Recognition of an antibiotic biosynthesis monooxygenase by an antibody Fv

The target was an antibiotic biosynthesis monooxygenase from Gammaproteobacteria: MLTIMATLKVKPEYLSEYLLLAKELTRETFGKRKGCLAYSFLQQRDNPTQFVLYEQWDSQDTLNHHIQWLIEKLGPAKPDGFLPQKLMDMYQDGHVNYYRVME

Starting Fv, with each chain numbered sequentially: VH: EVQLVESGGGLVQPGRSLTLSCGASGFTFSKYDMHWVRQAPGKGLEWVSGIRKDAKKKGYADSVKGRFIISRDNAKNSLYLHMRSLTAEDTALYYCAKDLSWLPSPHFRLFYWGQGTLVTVSS VL: QSVLTQPPSVSAAPGQKVAISCSGSTSEVEDGPFSWYQQFPGTAPKLLLYDNTMRPSGIPDRFSGSKSGTSATLGITGLQTGDEAVYFCSTSDDPNLYILFGGGTKLTVL

The two are predicted to dock like this:
């Protein structure tokens, strides 16, 4: 099981577009995509361009399939990225951490 | 266009020190984790060292721990490998390599590689 | 210590298919996804596959990957003489920034 926290800073000029996209991706992913156990965009209350994407996937393979679906939906990735360039262009900065769930 | 250009290799005697440099261009260097990978003549790939984008975490292969120091200067778009107490086993082509994405992951995917700089340790 | 074992060489005719295996022996190998690199003589390695199955842009779909337990496989179909190279598997250990490479497999296209 993969547990992922992506800390993401959205460029201010993309904020309105990103909010719409985040709502659409949430609706189409959580409860819909095979292997998706959690999928939530969280906006920081005091810093509206700062987000966390919280995800859980049952395997690397189901996450890979979801990334391919994102490419089909949003367009191709560039060589120095694995996510759709349309999405990567909205971000100013970010990092991704993987977690183990403690019982 | 992404470019990684290694320099500082050469012939050096055992026990001496050498510093390798890697100049980066065509991308925002400060956003990416960076690595050194070496290849002895006719041999396979050996990871040497890695450094996080903010330089707060560094990793080393057991074969170089205590002898090699990785560093970076994000203002100069430069990666360094400071090598001390060199031995014949350190003879290799040294590659500078960049992760696939500026969204770093625990699973490193070395997408861009330089052409390497040759270090020969011989008496 | 962790080791990734690859066959030293494989061969097949043009137009055929080949599978290159990569086997690990530790829990880090079981938990970590695999990458694959292609290296032609006198050149830097090139990333072919990452996260077990993902192809970077520009890598044709005749290159494919899979993982089962501690074993990974690189599949190449429609072999071309230009595919003659050494192929390395790789996995990583995040807490230590550690990357492990297999010994490499030389592919000969006869």
């Amino acid at each position: 099981m993969l547990t992922i926290m992506a800390t993401l800073k959205v460029k201010p000029e993309y904020l309105s577009e990103y909010l719409l996209l985040a709502k659409e991706l949430t609706r189409e992913t959580f409860g819909k995509r095979k292997g998706c156990l959690a999928y939530s965009f969280l906006q920081q209350r005091d810093n509206p361009t700062q987000f966390v994407l919280y995800e859980q996937w049952d395997s690397q393979d189901t996450l890979n399939h979801h990334i391919q679906w994102l490419i089909e939906k949003l367009g191709p990735a560039k060589p120095d990225g694995f996510l759709p360039q349309k999405l990567m262009d909205m971000y100013q900065d970010g990092h991704v951490n993987y977690y183990r769930v403690m019982e | 266009e992404v470019q990684l250009v290694e320099s500082g290799g050469g012939l050096v005697q055992p026990g001496r020190s050498l510093t390798l440099s890697c100049g980066a261009s065509g991308f925002t260097f400060s956003k990416y984790d960076m690595h050194w990978v070496r290849q002895a003549p006719g041999k396979g790939l050996e990871w040497v060292s890695g450094i996080r984008k903010d330089a707060k975490k560094k990793g080393y292969a057991d074969s170089v721990k205590g002898r090699f120091i990785i560093s970076r200067d994000n203002a100069k778009n430069s990666l360094y490998l400071h090598m001390r107490s060199l031995t014949a086993e350190d003879t290799a082509l040294y590659y500078c390599a960049k992760d696939l994405s500026w969204l770093p992951s625990p699973h490193f995917r070395l997408f861009y590689w330089g052409q390497g700089t040759l270090v020969t340790v011989s008496s | 210590q962790s080791v990734l074992t690859q066959p030293p060489s494989v061969s097949a005719a043009p137009g055929q298919k080949v599978a290159i295996s990569c086997s690990g022996s530790t829990s880090e190998v079981e938990d970590g996804p695999f990458s694959w690199y292609q290296q032609f003589p006198g050149t830097a390695p090139k990333l072919l596959l990452y996260d077990n199955t993902m192809r970077p842009s520009g890598i044709p779909d005749r290159f494919s990957g899979s993982k089962s337990g501690t074993s990974a496989t690189l599949g190449i179909t429609g072999l071309q003489t230009g595919d003659e190279a050494v192929y390395f598997c790789s996995t990583s250990d995040d807490p230590n920034l550690y990357i492990l490479f297999g010994g490499g497999t030389k592919l000969t296209v006869l």

All structures and effects on binding were computed, and none was tested by experiment.

1. Heavy-chain L103→F and P106→A altered CDR-H3, where the leucine lay against target L8, M88 and G94 through V96, and the proline against target Y98. The design ranked about level with the start, which remained the running best. F103 also reached target L83 and Y91, while A106 only grazed target F82 and Y98, so a gain may have offset a loss.

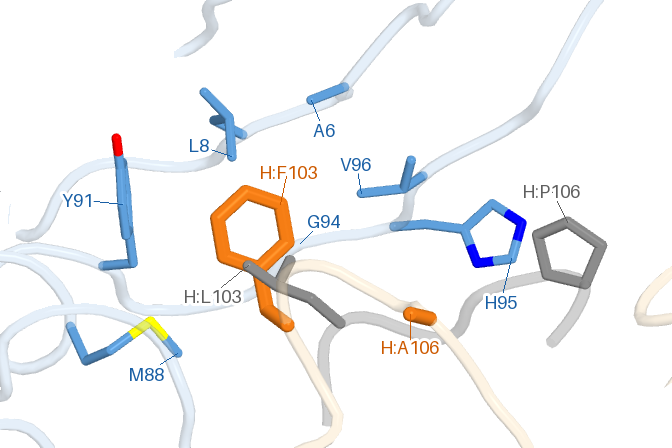
Heavy-chain L103→F and P106→A with target L8, M88, Y91 and H95; old side chains are gray, new ones orange and target residues blue. Here and below, any dashes link polar atoms that lie close in one sampled model; a bond that most other predictions lack is treated as absent in the text.

2. Heavy-chain P106→L replaced the proline against target Y98, and light-chain T53→L replaced a hydrogen-bond partner of target N64. The pair was predicted to impair binding. No reliable pose emerged, though leucine's lack of a hydroxyl to offer N64 was one plausible cause.

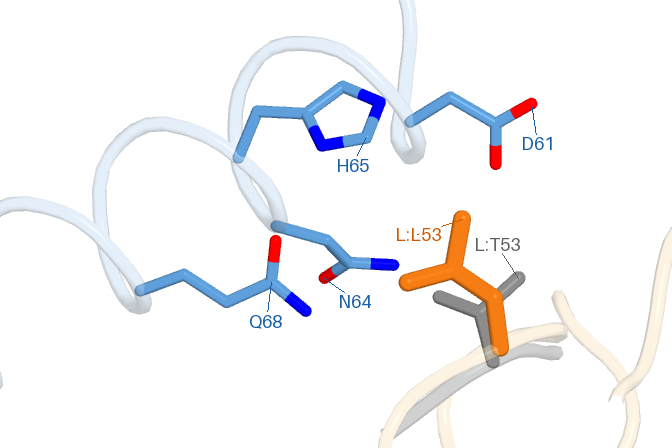
Light-chain T53→L with target D61, N64, H65 and Q68.

3. Heavy-chain K31→D reversed the charge of a CDR-H1 residue that brushed target Q92. The design ranked better and became the running best. The aspartate made no lasting contact, and light-chain D31 lost its salt bridge to target R100, so the contacts did not explain the gain.

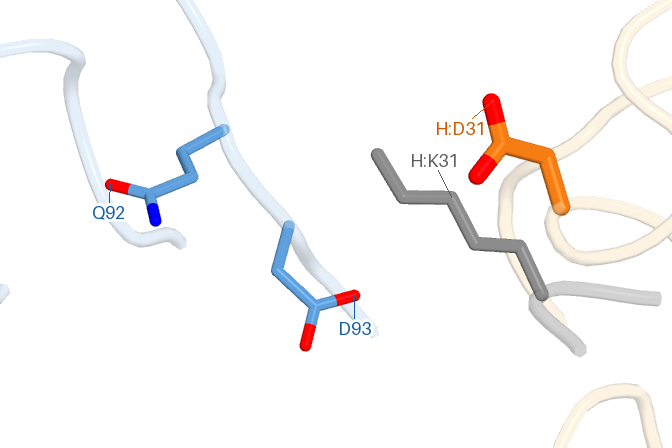
Heavy-chain K31→D with target Q92 and D93.

4. Heavy-chain L103→F, at a contact with target M88 and G94, was combined with light-chain N52→S and D94→N. N52 had skimmed target Q60, and D94 had no steady partner. The calculation strongly disfavored the design. With no dependable pose the cause stayed unclear, especially as F103 had been tolerated in design 1.

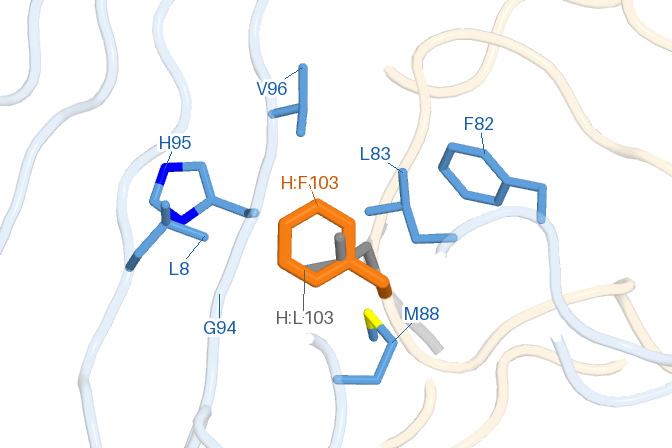
Heavy-chain L103→F with target L8, L83, M88 and G94.

5. Heavy-chain W102→F and F111→Y came with light-chain N52→L. The tryptophan had covered target M88, Y91, D93 and G94, the phenylalanine had met target P79 and D80, and the asparagine had grazed target Q60. This design was predicted to bind much more weakly. Of those target residues, F102 kept only M88, Y111 only D80, and L52 none. Heavy-chain K53 also lost its hydrogen bond to the target G94 backbone, and packing on target F82 and Q60 diminished. The smaller ring at 102 may have anchored the loop less well.

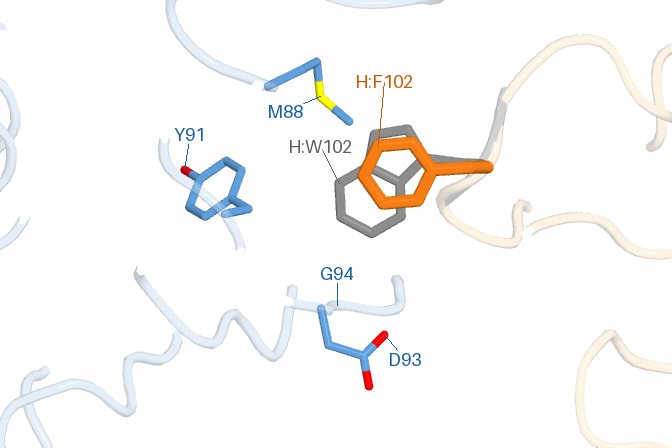
Heavy-chain W102→F with target M88, Y91, D93 and G94.

6. Heavy-chain L100→Q and F111→K replaced side chains that together covered target P79, D80 and F82, while light-chain D94→R changed a residue with no steady contact. The design ranked worse. Q100 and K111 hydrogen-bonded to the target backbone at G81 and P79, respectively. However, heavy-chain K53 and K98 lost their salt bridges to target D93 and D80, and heavy-chain P104 left target H95. The new bonds probably could not repay the lost packing and charge pairing.

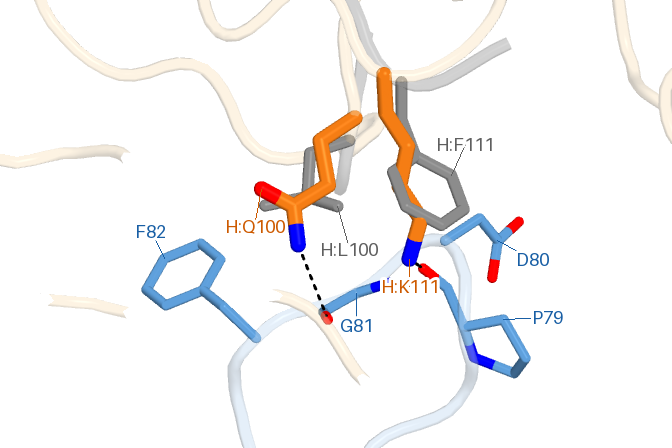
Heavy-chain L100→Q and F111→K with target P79 through F82.

7. Heavy-chain Y32→M and F111→M removed aromatic rings, the first in slight contact with target D80 and the second resting on target P79 and D80. The edits were expected to hurt. M32 found no stable partner, M111 only brushed P79, and heavy-chain K53 lost its bond to the target G94 backbone. A flexible methionine may have covered the target's proline less well than a flat ring.

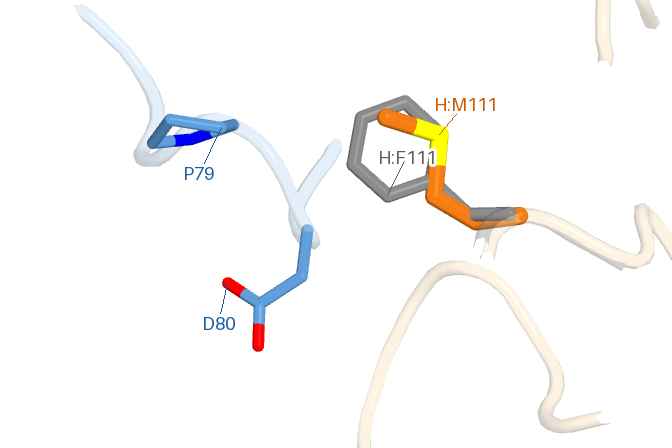
Heavy-chain F111→M with target P79 and D80.

8. Heavy-chain L100→S and F111→D changed the residues covering target P79, D80 and F82, and light-chain T53→L removed the hydroxyl bonded to target N64. The design ranked far worse. It could not be placed with confidence, but lost nonpolar surface, a carboxylate near target D80 and the missing hydroxyl were all possible liabilities.

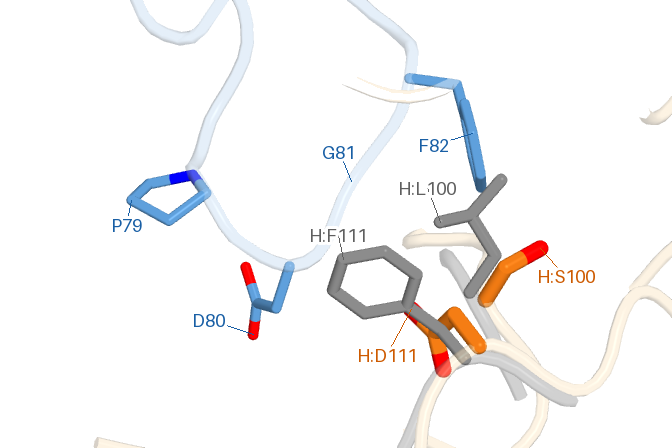
Heavy-chain L100→S and F111→D with target P79 through F82.

9. Heavy-chain L103→Q and Y112→R accompanied light-chain M54→N. The leucine had touched target M88 and G94, the tyrosine target D80, and the methionine target N64 and Q68. Together the edits were predicted to impair binding severely. The pose was uncertain, though more polar side chains plausibly made poor substitutes at these packing sites.

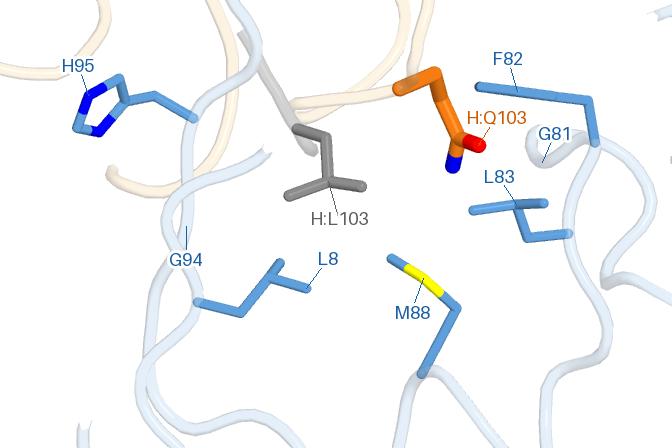
Heavy-chain L103→Q with target L8, M88 and G94, the variant overlaid on the earlier design's pose.

10. Heavy-chain W102→R and P106→E were joined by light-chain P33→V. W102 had covered target M88, Y91, D93 and G94, P106 had met target Y98, and P33 had no steady contact. The calculation favored this design, which became the running best. R102 lay along target M88 and hydrogen-bonded to the backbone of M88 and Y91, E106 skimmed target V96 through Y98, and V33 met target Q60. Heavy-chain S105 gained contact with target V96, heavy-chain H107 bonded to target Y98, and light-chain D31 regained its salt bridge to target R100. Heavy-chain K53 released target G94, and light-chain D51 left Q60. Arginine's ability to pack while donating hydrogen bonds to carbonyls may have helped, but no edit could be credited alone.

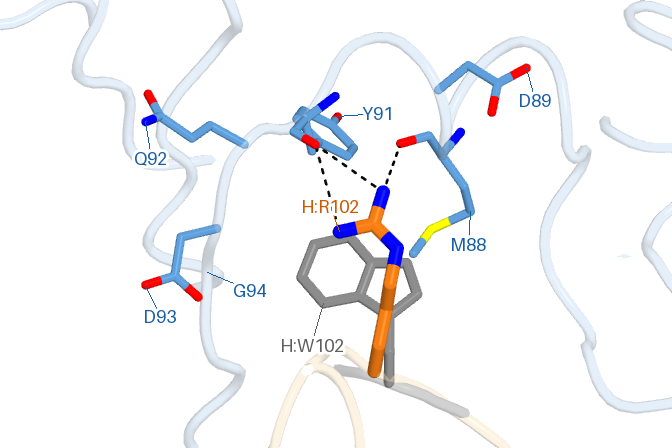
Heavy-chain W102→R with target M88, Y91, D93 and G94.

11. Heavy-chain S105→R and Y112→F altered contacts with target V96 and D80, respectively, and light-chain M54→L altered a residue spanning target N64, I67 and Q68. The design was predicted to bind far more weakly. R105 lay against target F82 and Y98 and bonded to the latter, F112 kept D80, and L54 kept only N64. Heavy-chain L100 and R109 lost F82, and heavy-chain H107 lost its bond to Y98, suggesting that the bulky arginine displaced useful neighbors.

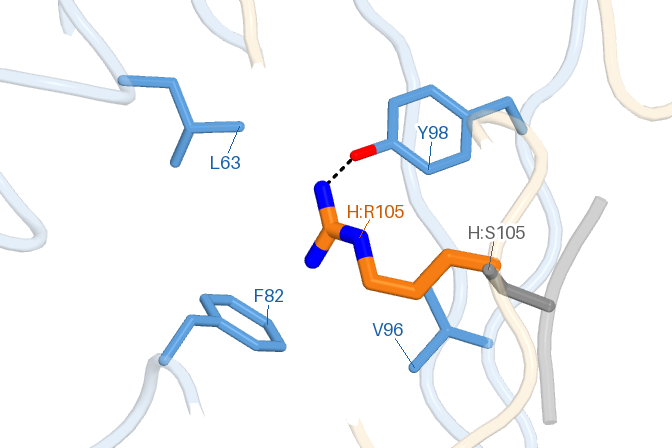
Heavy-chain S105→R with target L63, F82, V96 and Y98.

12. The edits were heavy-chain K98→Y, L100→H and H107→W. The lysine had formed a salt bridge with target D80, the leucine had covered target D80 through F82, and the histidine had packed against and bonded to target Y98. The combination was strongly disfavored by the calculation. No trustworthy pose was found, but losing the charge partner of D80 probably contributed.

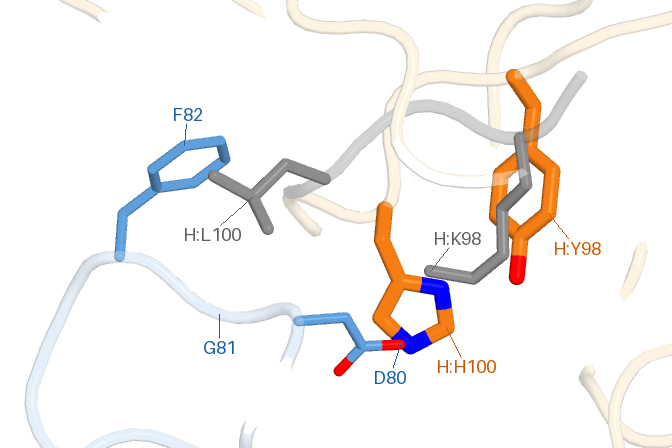
Heavy-chain L100→H and K98→Y with target D80, G81 and F82.

13. Heavy-chain Y32→N changed a residue grazing target D80, and heavy-chain L103→K changed one nestled against target L8, M88 and G94. These edits were expected to hurt greatly. The pose shifted, leaving K103 in faint contact with target F82, V96 and Y98 and N32 without a partner. The backbones of heavy-chain P104 and S105 gained bonds to target Y98, but the salt bridges to target D80 and D93 broke. The nonpolar site probably could not accommodate a charge.

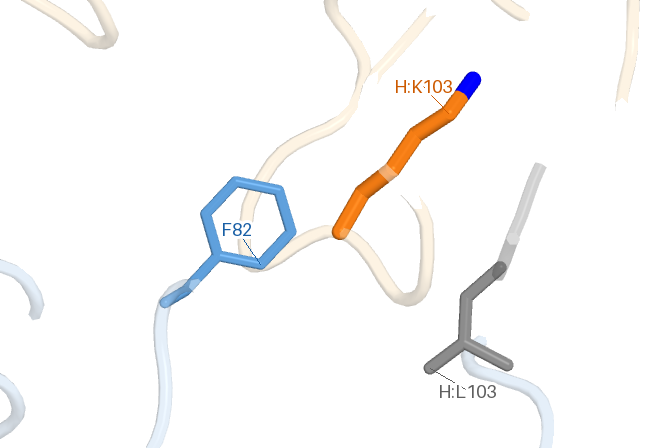
Heavy-chain L103→K with target F82, the old binder overlaid on the new pose.

14. Heavy-chain L100→D, P104→E and H107→P were made together. L100 had covered target D80 through F82, P104 had touched target H95 and bonded backbone to backbone with target V96, and H107 had engaged target Y98. The design ranked much worse. No pose was convincing, although repulsion from D80 or reshaping of the loop by the relocated proline could have been responsible.

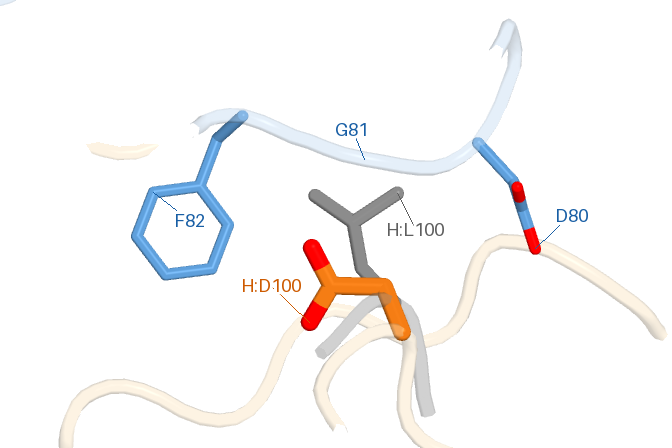
Heavy-chain L100→D with target D80, G81 and F82.

15. Light-chain D31→E lengthened the salt-bridge partner of target R100, and light-chain T53→S trimmed a hydrogen-bond partner of target N64. The pair was predicted to improve binding and was kept. Both interactions persisted, and E31 also packed against R100. Glutamate's extra reach may have helped, though the edits were not tried separately.

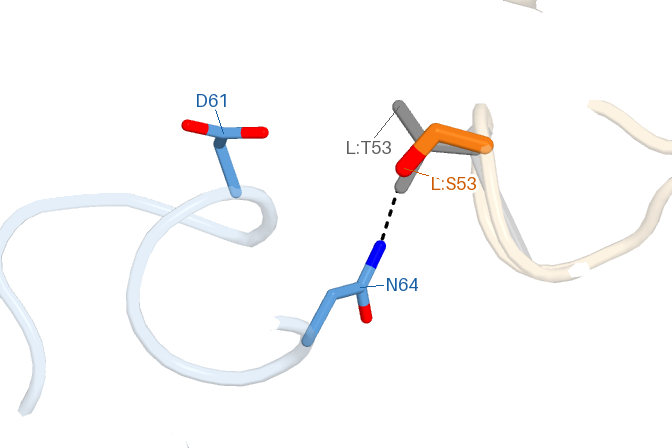
Light-chain T53→S with target D61 and N64.

Design 15 was the best overall and ranked far better than the start, with a confidently predicted interface. It carried heavy-chain K31→D, W102→R and P106→E and light-chain D31→E, P33→V and T53→S.

Final sequence: VH: EVQLVESGGGLVQPGRSLTLSCGASGFTFSDYDMHWVRQAPGKGLEWVSGIRKDAKKKGYADSVKGRFIISRDNAKNSLYLHMRSLTAEDTALYYCAKDLSRLPSEHFRLFYWGQGTLVTVSS VL: QSVLTQPPSVSAAPGQKVAISCSGSTSEVEEGVFSWYQQFPGTAPKLLLYDNSMRPSGIPDRFSGSKSGTSATLGITGLQTGDEAVYFCSTSDDPNLYILFGGGTKLTVL

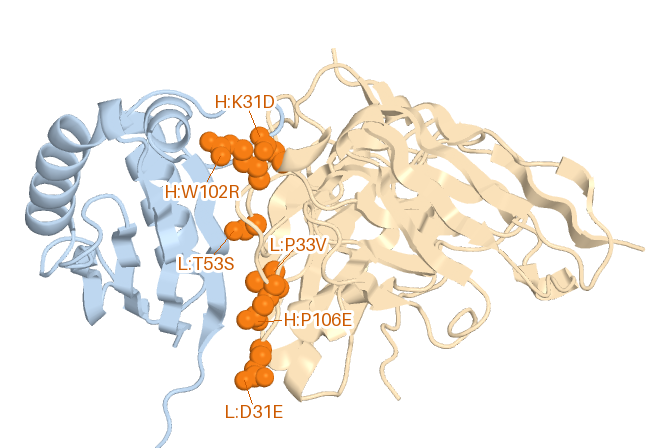
The final complex, with the target pale blue, the binder pale orange and side chains that differ from the start as orange spheres.

The predictions favored an interface carried by heavy-chain CDR-H3, with nonpolar L100 and aromatic F111 on the target's P79 to F82 loop and a hydrophobic residue at 103 against target L8 and M88. Heavy-chain R102, P104 and E106 hydrogen-bonded to the target backbone, and heavy-chain H107 to target Y98. Complementary charges paired heavy-chain K53 and K98 with target D93 and D80, and light-chain E31 with target R100. Against the target helix bearing N64, the favored designs kept a light-chain hydroxyl at 53 and methionine at 54.

Disfavored designs put polar or charged residues at heavy-chain 100, 103 or 111, bulk at heavy-chain 105, or leucine at light-chain 53. Because those edits came in combinations, each individual preference remained an inference.